The target is a bacterial cupin type-2 domain-containing protein.

Target sequence: MKITNKLPVKNSKVNIKEKLELFHDYWNPRIVGELNGQYVKLAKFKGEFIWHKHEHEDELFLVIDGEFDMEFPDKTITVKEGEFLIVSAGVEHRSVARKEVSVLVFEPQSTINTGEVKNERTKEELETI

Starting minibinder sequence: DAVSRYRRGFRRFFEAPPGNARAGRRAARRIVRRTFRLARREGASREELREVRQMARNLYSYVRSLYENPGSPFSRAAASF

All structures and binding effects described here are computational predictions rather than measurements.

## Mutant 1

Consider Met55 to Glu with Gly71 to Arg in the binder. The pair is predicted to hurt binding greatly. Met55 packs against target Asp74, while Gly71 grazes target Glu116 and Lys118; the mutant has no reliable binding mode. Glutamate may repel Asp74, although neither replacement is tested alone. The starting design remains the parent sequence, the best so far and the basis for the next comparison.

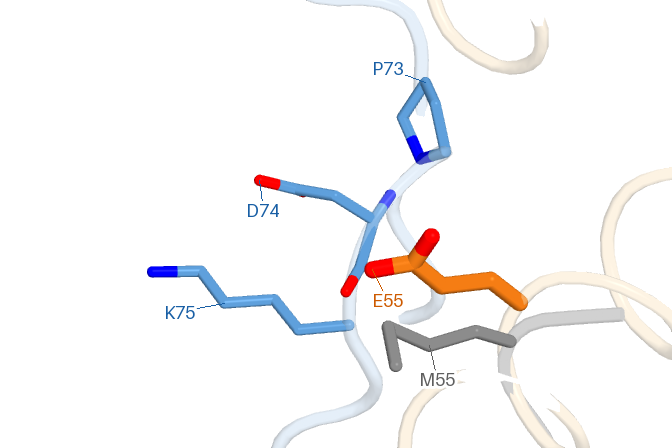
Binder Met55 to Glu near target Pro73, Asp74 and Lys75, with the old side chain gray, the new one orange and target residues blue. The close-ups each come from a single predicted structure, whose polar contacts are dashed; the text follows the consensus of the predictions, so the two can differ.

## Mutant 2

For Gln54 to Leu with Ser61 to Met, the predicted effect on binding is unfavorable. Gln54 only brushes target Thr76, but Ser61 hydrogen-bonds to target Trp51 and Arg94. The mutant cannot be placed with confidence, possibly because methionine adds bulk and removes the bonding hydroxyl. Neither replacement is kept.

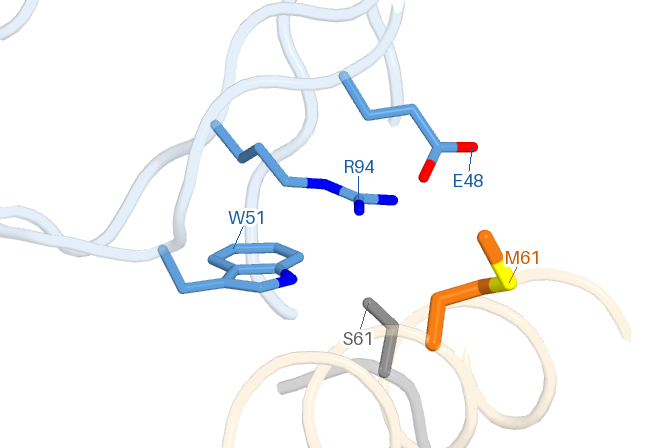
Binder Ser61 to Met near target Glu48, Trp51 and Arg94.

## Mutant 3

Ser65 to Glu is modelled as a probable improvement. Serine at this helix 3 position rests against target Trp51. Glutamate keeps that contact, reaches target Ile50 and hydrogen-bonds to the Trp51 backbone, although binder Ser61 stops packing against Trp51. The longer side chain plausibly brings an acceptor within reach of a backbone amide. Glu65 enters the parent sequence.

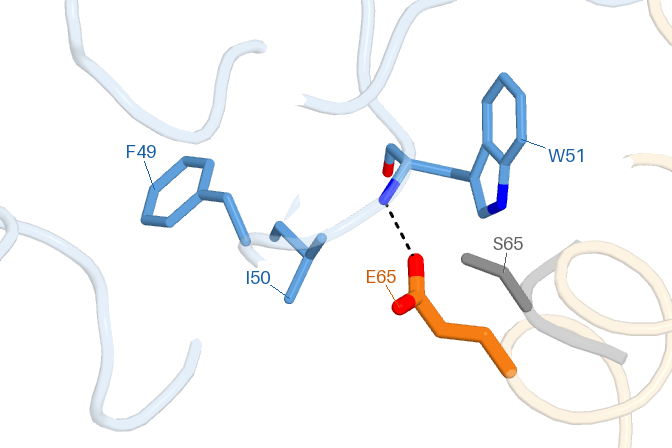
Binder Ser65 to Glu near target Phe49, Ile50 and Trp51.

## Mutant 4

Next is Phe10 to Tyr, in helix 1, which is predicted to weaken binding. Phenylalanine scarcely meets target Pro73, whereas tyrosine packs against it. Binder Tyr6 gains a hydrogen bond to the Pro73 backbone and contact with target Asp74, and the salt bridge to Asp74 passes from binder Arg11 to Arg7. However, Arg11 also stops packing against Asp74, and binder Phe14 leaves target Trp51. These losses may outweigh the gains, and the parent sequence stands.

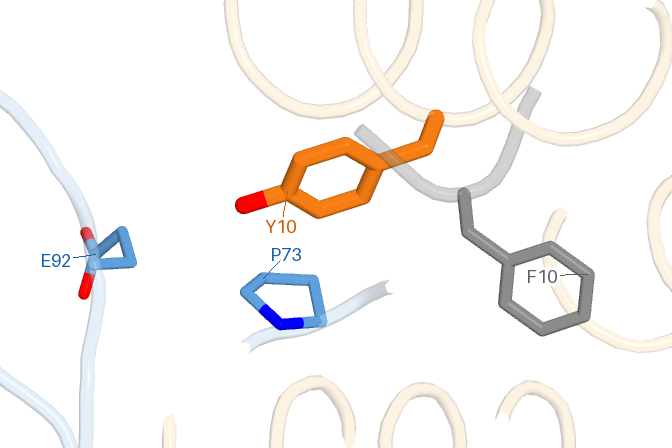
Binder Phe10 to Tyr near target Pro73 and Glu92.

## Mutant 5

The computed effect of Met55 to Phe with Ser61 to Phe is strongly unfavorable. In the parent sequence, Met55 lies against target Asp74 and Ser61 hydrogen-bonds to target Trp51. The mutant yields no dependable complex and is dropped. The rigid rings may crowd this face of helix 3, but their separate effects are unknown.

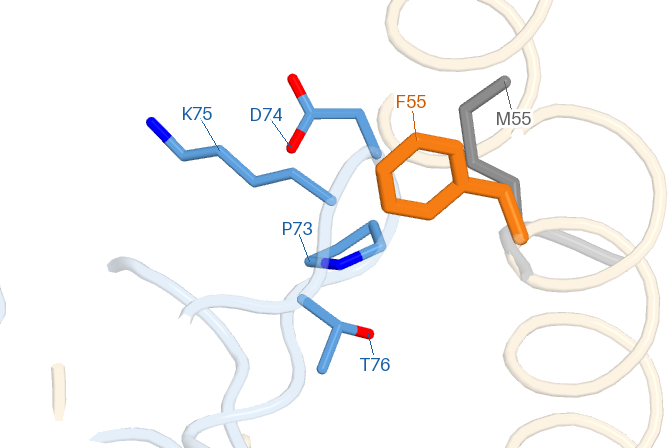
Binder Met55 to Phe, overlaid on the parent's pose, near target Pro73, Asp74, Lys75 and Thr76.

## Mutant 6

Phe10 to Tyr with Phe14 to Ser is a predicted improvement. Tyr10 turns a marginal contact into packing against target Pro73 and Asp74, while Ser14 gives up the contacts of Phe14 with target Trp51, Pro73 and Glu92. As in mutant 4, binder Tyr6 engages the Pro73–Asp74 loop and Arg7 takes over the salt bridge from Arg11.

Only Ser14 distinguishes this design from mutant 4, so it is beneficial when Tyr10 is present. Removing a ring one helical turn away may give the tyrosine room to settle. Both replacements are carried forward.

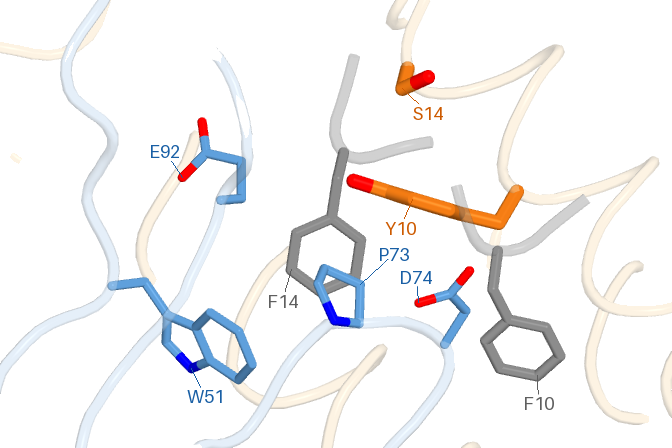
Binder Phe14 to Ser and Phe10 to Tyr near target Trp51, Pro73, Asp74 and Glu92.

## Mutant 7

Now take Ser61 to Val, which is expected to weaken binding sharply. The serine hydrogen bond to target Trp51 gives way to glancing contact with Trp51 and Arg94, and binder Arg7 loses its bond to the backbone of target Asp74. Valine is branched and lacks a hydroxyl, so the position appears to suit a small polar side chain. Ser61 stays.

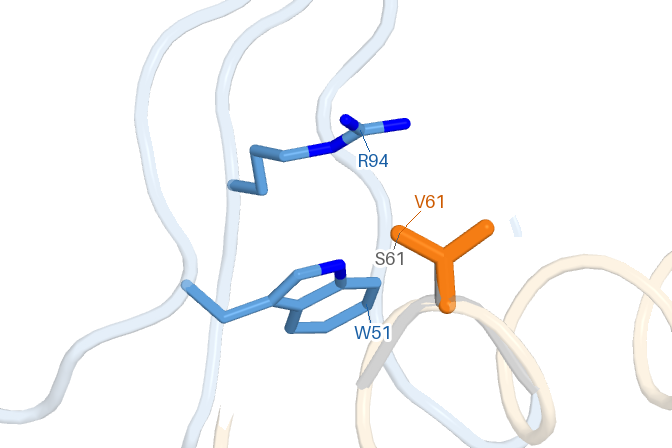
Binder Ser61 to Val near target Trp51 and Arg94.

## Mutant 8

For Tyr62 to Val with Gly71 to Tyr, the modelled effect is highly unfavorable. Tyr62, in helix 3, spans target Trp51, Pro73 and Glu92, while Gly71, in a loop, skims target Glu116, Val117 and Lys118. No convincing arrangement emerges for the mutant, which is discarded. Valine may be too short to replace the ring, and the loop may need glycine's flexibility.

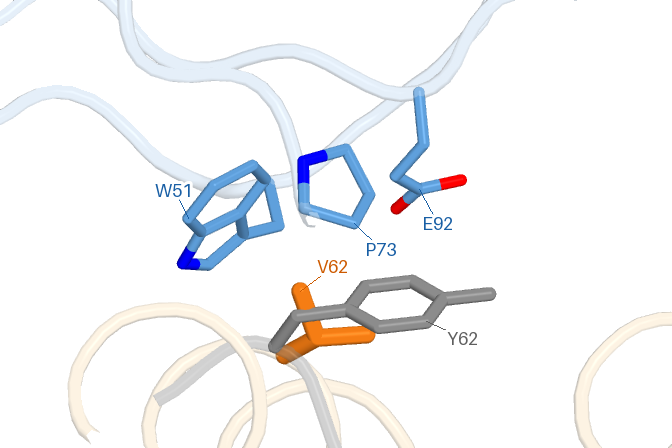
Binder Tyr62 to Val near target Trp51, Pro73 and Glu92.

## Mutant 9

Tyr62 to Asn with Gly71 to Gln is predicted to be a severe impairment. With the broadly packed tyrosine and the peripheral glycine again replaced, the binder's placement becomes uncertain. Like valine, asparagine probably cannot cover target Trp51 and Pro73, but both mutants also alter Gly71, so the cause is not isolated. The parent sequence is unchanged.

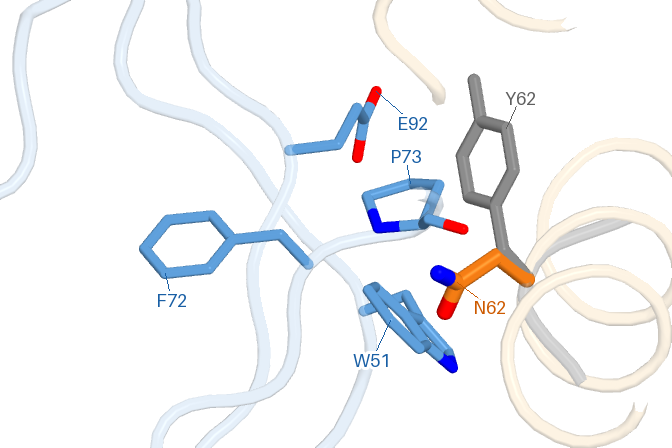
Binder Tyr62 to Asn, overlaid on the parent's pose, near target Trp51, Phe72, Pro73 and Glu92.

## Mutant 10

Consider Gln54 to Arg with Asn58 to Lys. Together they greatly reduce predicted binding. Gln54 makes little contact, but Asn58 nestles against target Trp51, Glu71 and Pro73 and hydrogen-bonds to Thr76 and the backbones of Phe72 and Lys75. The mutant lacks a reliable pose and is not kept. An amide both donates and accepts hydrogen bonds, which the longer, donor-only lysine probably cannot reproduce.

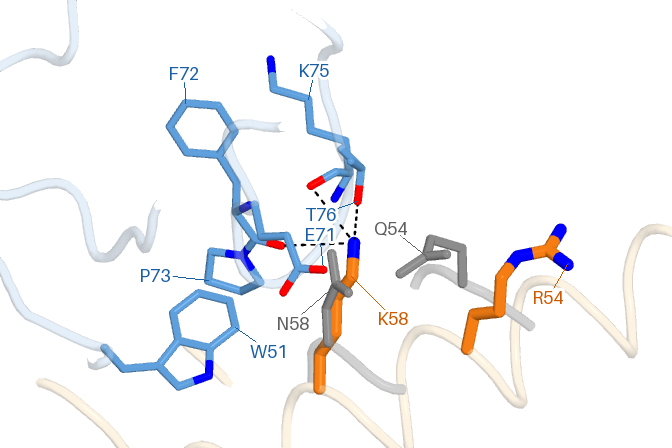
Binder Asn58 to Lys and Gln54 to Arg near target Trp51, Glu71, Phe72, Pro73, Lys75 and Thr76.

## Mutant 11

The predicted effect of Ser61 to Gly with Asn69 to Val is strongly unfavorable. Gly61 loses the hydrogen bond to target Trp51, Val69 loses the loop contact with target Val117, and the binder shifts. Either loss may matter, but the result fits the idea that small size alone is insufficient at position 61. Both replacements are rejected.

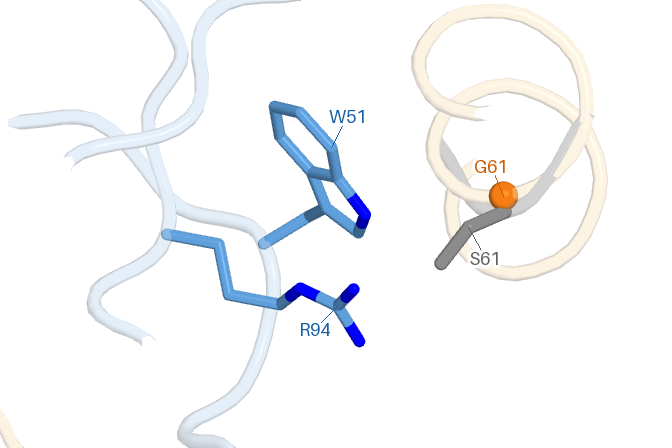
Binder Ser61 to Gly near target Trp51 and Arg94.

## Mutant 12

Tyr6 to His with Met55 to Asn is modelled as a large improvement. His6 preserves the tyrosine's hydrogen bond to the backbone of target Pro73 and its packing against Asp74. Asn55 lies against Asp74 as methionine does, and adds a hydrogen bond to its backbone. That bond is a plausible source of the gain, although the smaller ring at position 6 may also contribute. Both join the parent sequence.

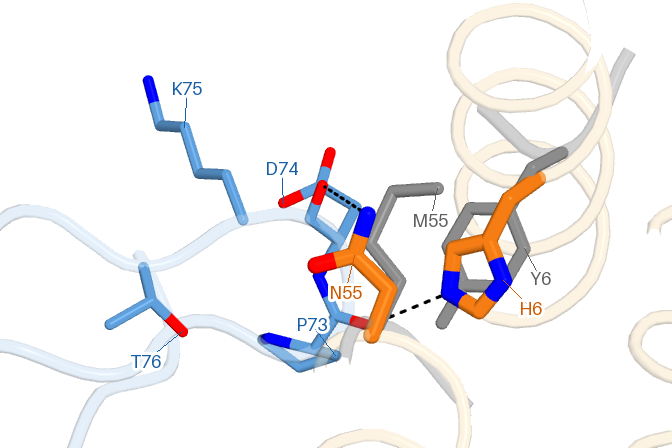
Binder Met55 to Asn and Tyr6 to His near target Pro73, Asp74, Lys75 and Thr76.

## Mutant 13

Next is Arg34 to Glu, which leaves predicted binding about the same. Neither side chain at this helix 2 position makes lasting contact with the target, which probably explains why the charge reversal is tolerated. The parent sequence retains Arg34.

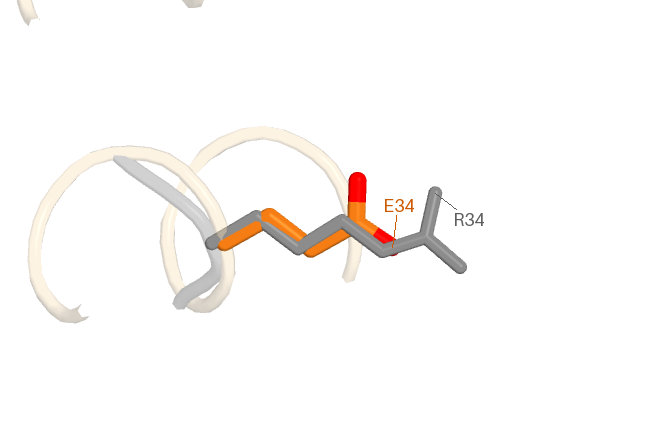
Binder Arg34 to Glu, with no target residue close enough to draw.

## Mutant 14

For Tyr10 to Phe with Asn55 to Met, the computed effect is highly unfavorable. Phe10 keeps contact with target Pro73 but trades Asp74 for Trp51, and Met55 touches Asp74 without the backbone bond. The binder shifts, His6 disengages, and Arg7 loses its bond to the Asp74 backbone. Added packing of binder Gln54 against target Thr76 and of binder Glu65 against target Ile50 does not compensate. Tyr10, Asn55 or both therefore seem to steady the grip on the Pro73–Asp74 loop, and both stay.

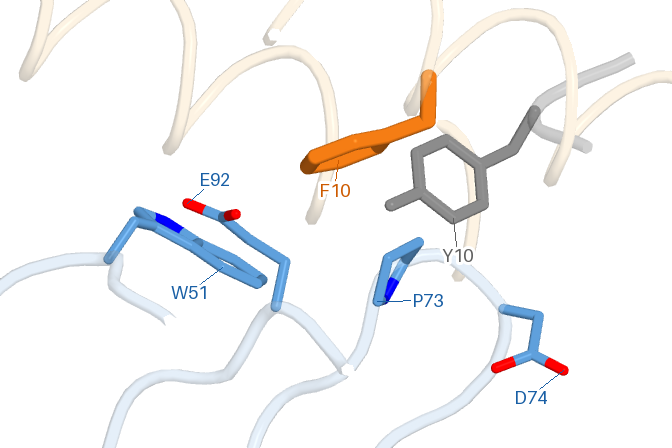
Binder Tyr10 to Phe near target Trp51, Pro73, Asp74 and Glu92.

## Mutant 15

Leu59 to Pro with Asn69 to Tyr is an expected major impairment. Leu59 lightly touches target Pro73, and Asn69 rests on target Val117. The mutant has no well-defined placement and is set aside. Proline may distort helix 3 right beside binder Asn58, though the bulkier residue at position 69 could also interfere.

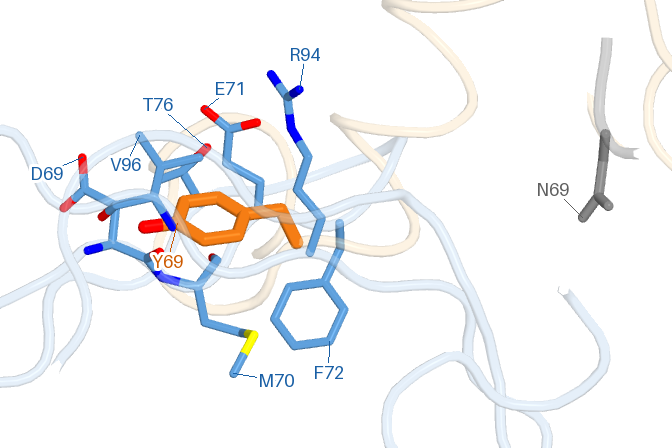
Binder Asn69 to Tyr, overlaid on the parent's pose, with target residues including Glu71, Phe72, Thr76 and Arg94.

## Mutant 16

Now take Gln54 to Asn, which makes essentially no difference to predicted binding. Glutamine grazes target Glu71 and Thr76, whereas the shorter asparagine hydrogen-bonds to Thr76. A bond at the interface edge may merely replace one to water. The parent sequence keeps Gln54.

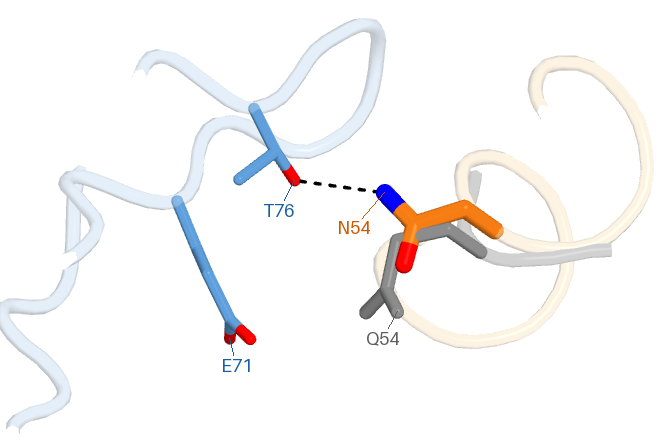
Binder Gln54 to Asn near target Glu71 and Thr76.

## Mutant 17

The modelled effect of Asn58 to Tyr is strongly unfavorable. Without the asparagine that bonds to target Phe72, Lys75 and Thr76, no trustworthy complex is obtained. This single replacement isolates position 58 and, consistent with mutant 10, suggests a tight site suited to a compact amide. Asn58 stays.

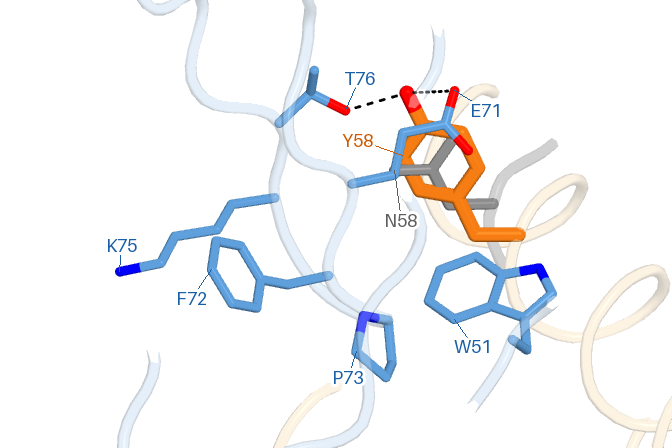
Binder Asn58 to Tyr near target Trp51, Glu71, Phe72, Pro73, Lys75 and Thr76.

## Mutant 18

Glu68 to Ala with Pro73 to Asp, both in the binder, is a predicted impairment. Neither position has persistent target contact before or after. Nevertheless, the binder moves: its Asn69 leaves target Val117, and its Phe81 meets target Trp27, Pro29 and Ala43. Direct contacts do not explain the shift, and the mutant is not adopted.

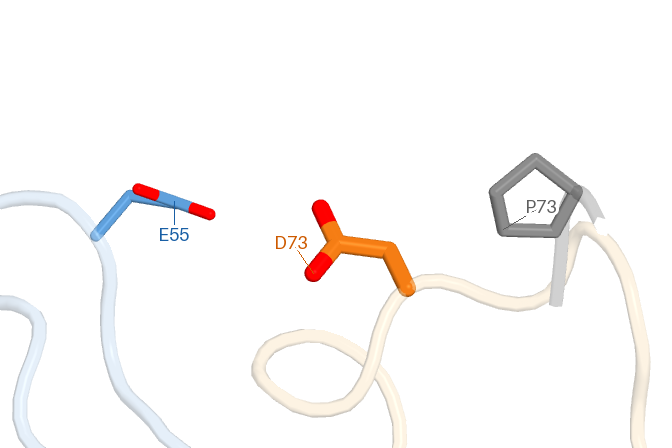
Binder Pro73 to Asp near target Glu55, with the parent binder overlaid on the new pose.

## Resulting design and target preferences

The best design carries Tyr6 to His, Phe10 to Tyr, Phe14 to Ser, Met55 to Asn and Ser65 to Glu. It has a confidently modelled interface and is predicted to bind far better than the starting design.

Final sequence: DAVSRHRRGYRRFSEAPPGNARAGRRAARRIVRRTFRLARREGASREELREVRQNARNLYSYVRELYENPGSPFSRAAASF

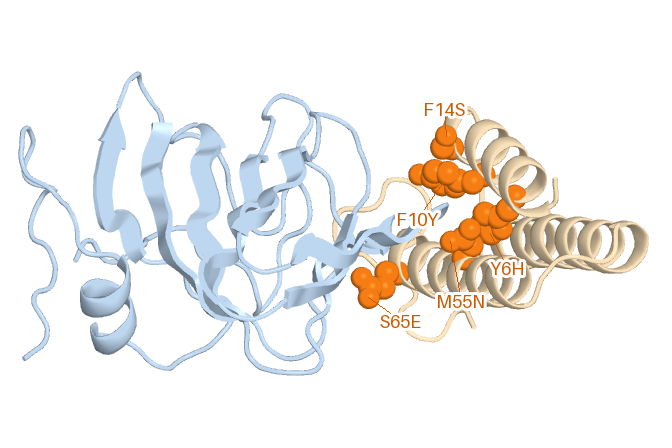
The final complex, with the target pale blue, the binder pale orange and side chains that differ from the start as orange spheres.

The predictions favor a binder that packs around target Trp51 and the Pro73–Asp74 loop while hydrogen-bonding to their backbone. On binder helix 3, this means compact amides at positions 55 and 58, a small hydroxyl at 61, a glutamate reaching the Trp51 backbone at 65, and probably an aromatic ring at 62. On helix 1, His6 and Arg7 bond to the target loop's backbone, and Tyr10 packs against it, favored with serine rather than phenylalanine at position 14. Binder Asn69 adds contact with target Val117.

The predictions disfavor enlarging Asn58 or removing the Ser61 hydroxyl. From paired replacements only, they also argue against glutamate or phenylalanine at position 55, proline within helix 3, a smaller residue at 62, and changes to binder loop residues Asn69, Gly71 and Pro73. Overall, they favor polar side chains sized to reach the target's backbone over added hydrophobic bulk.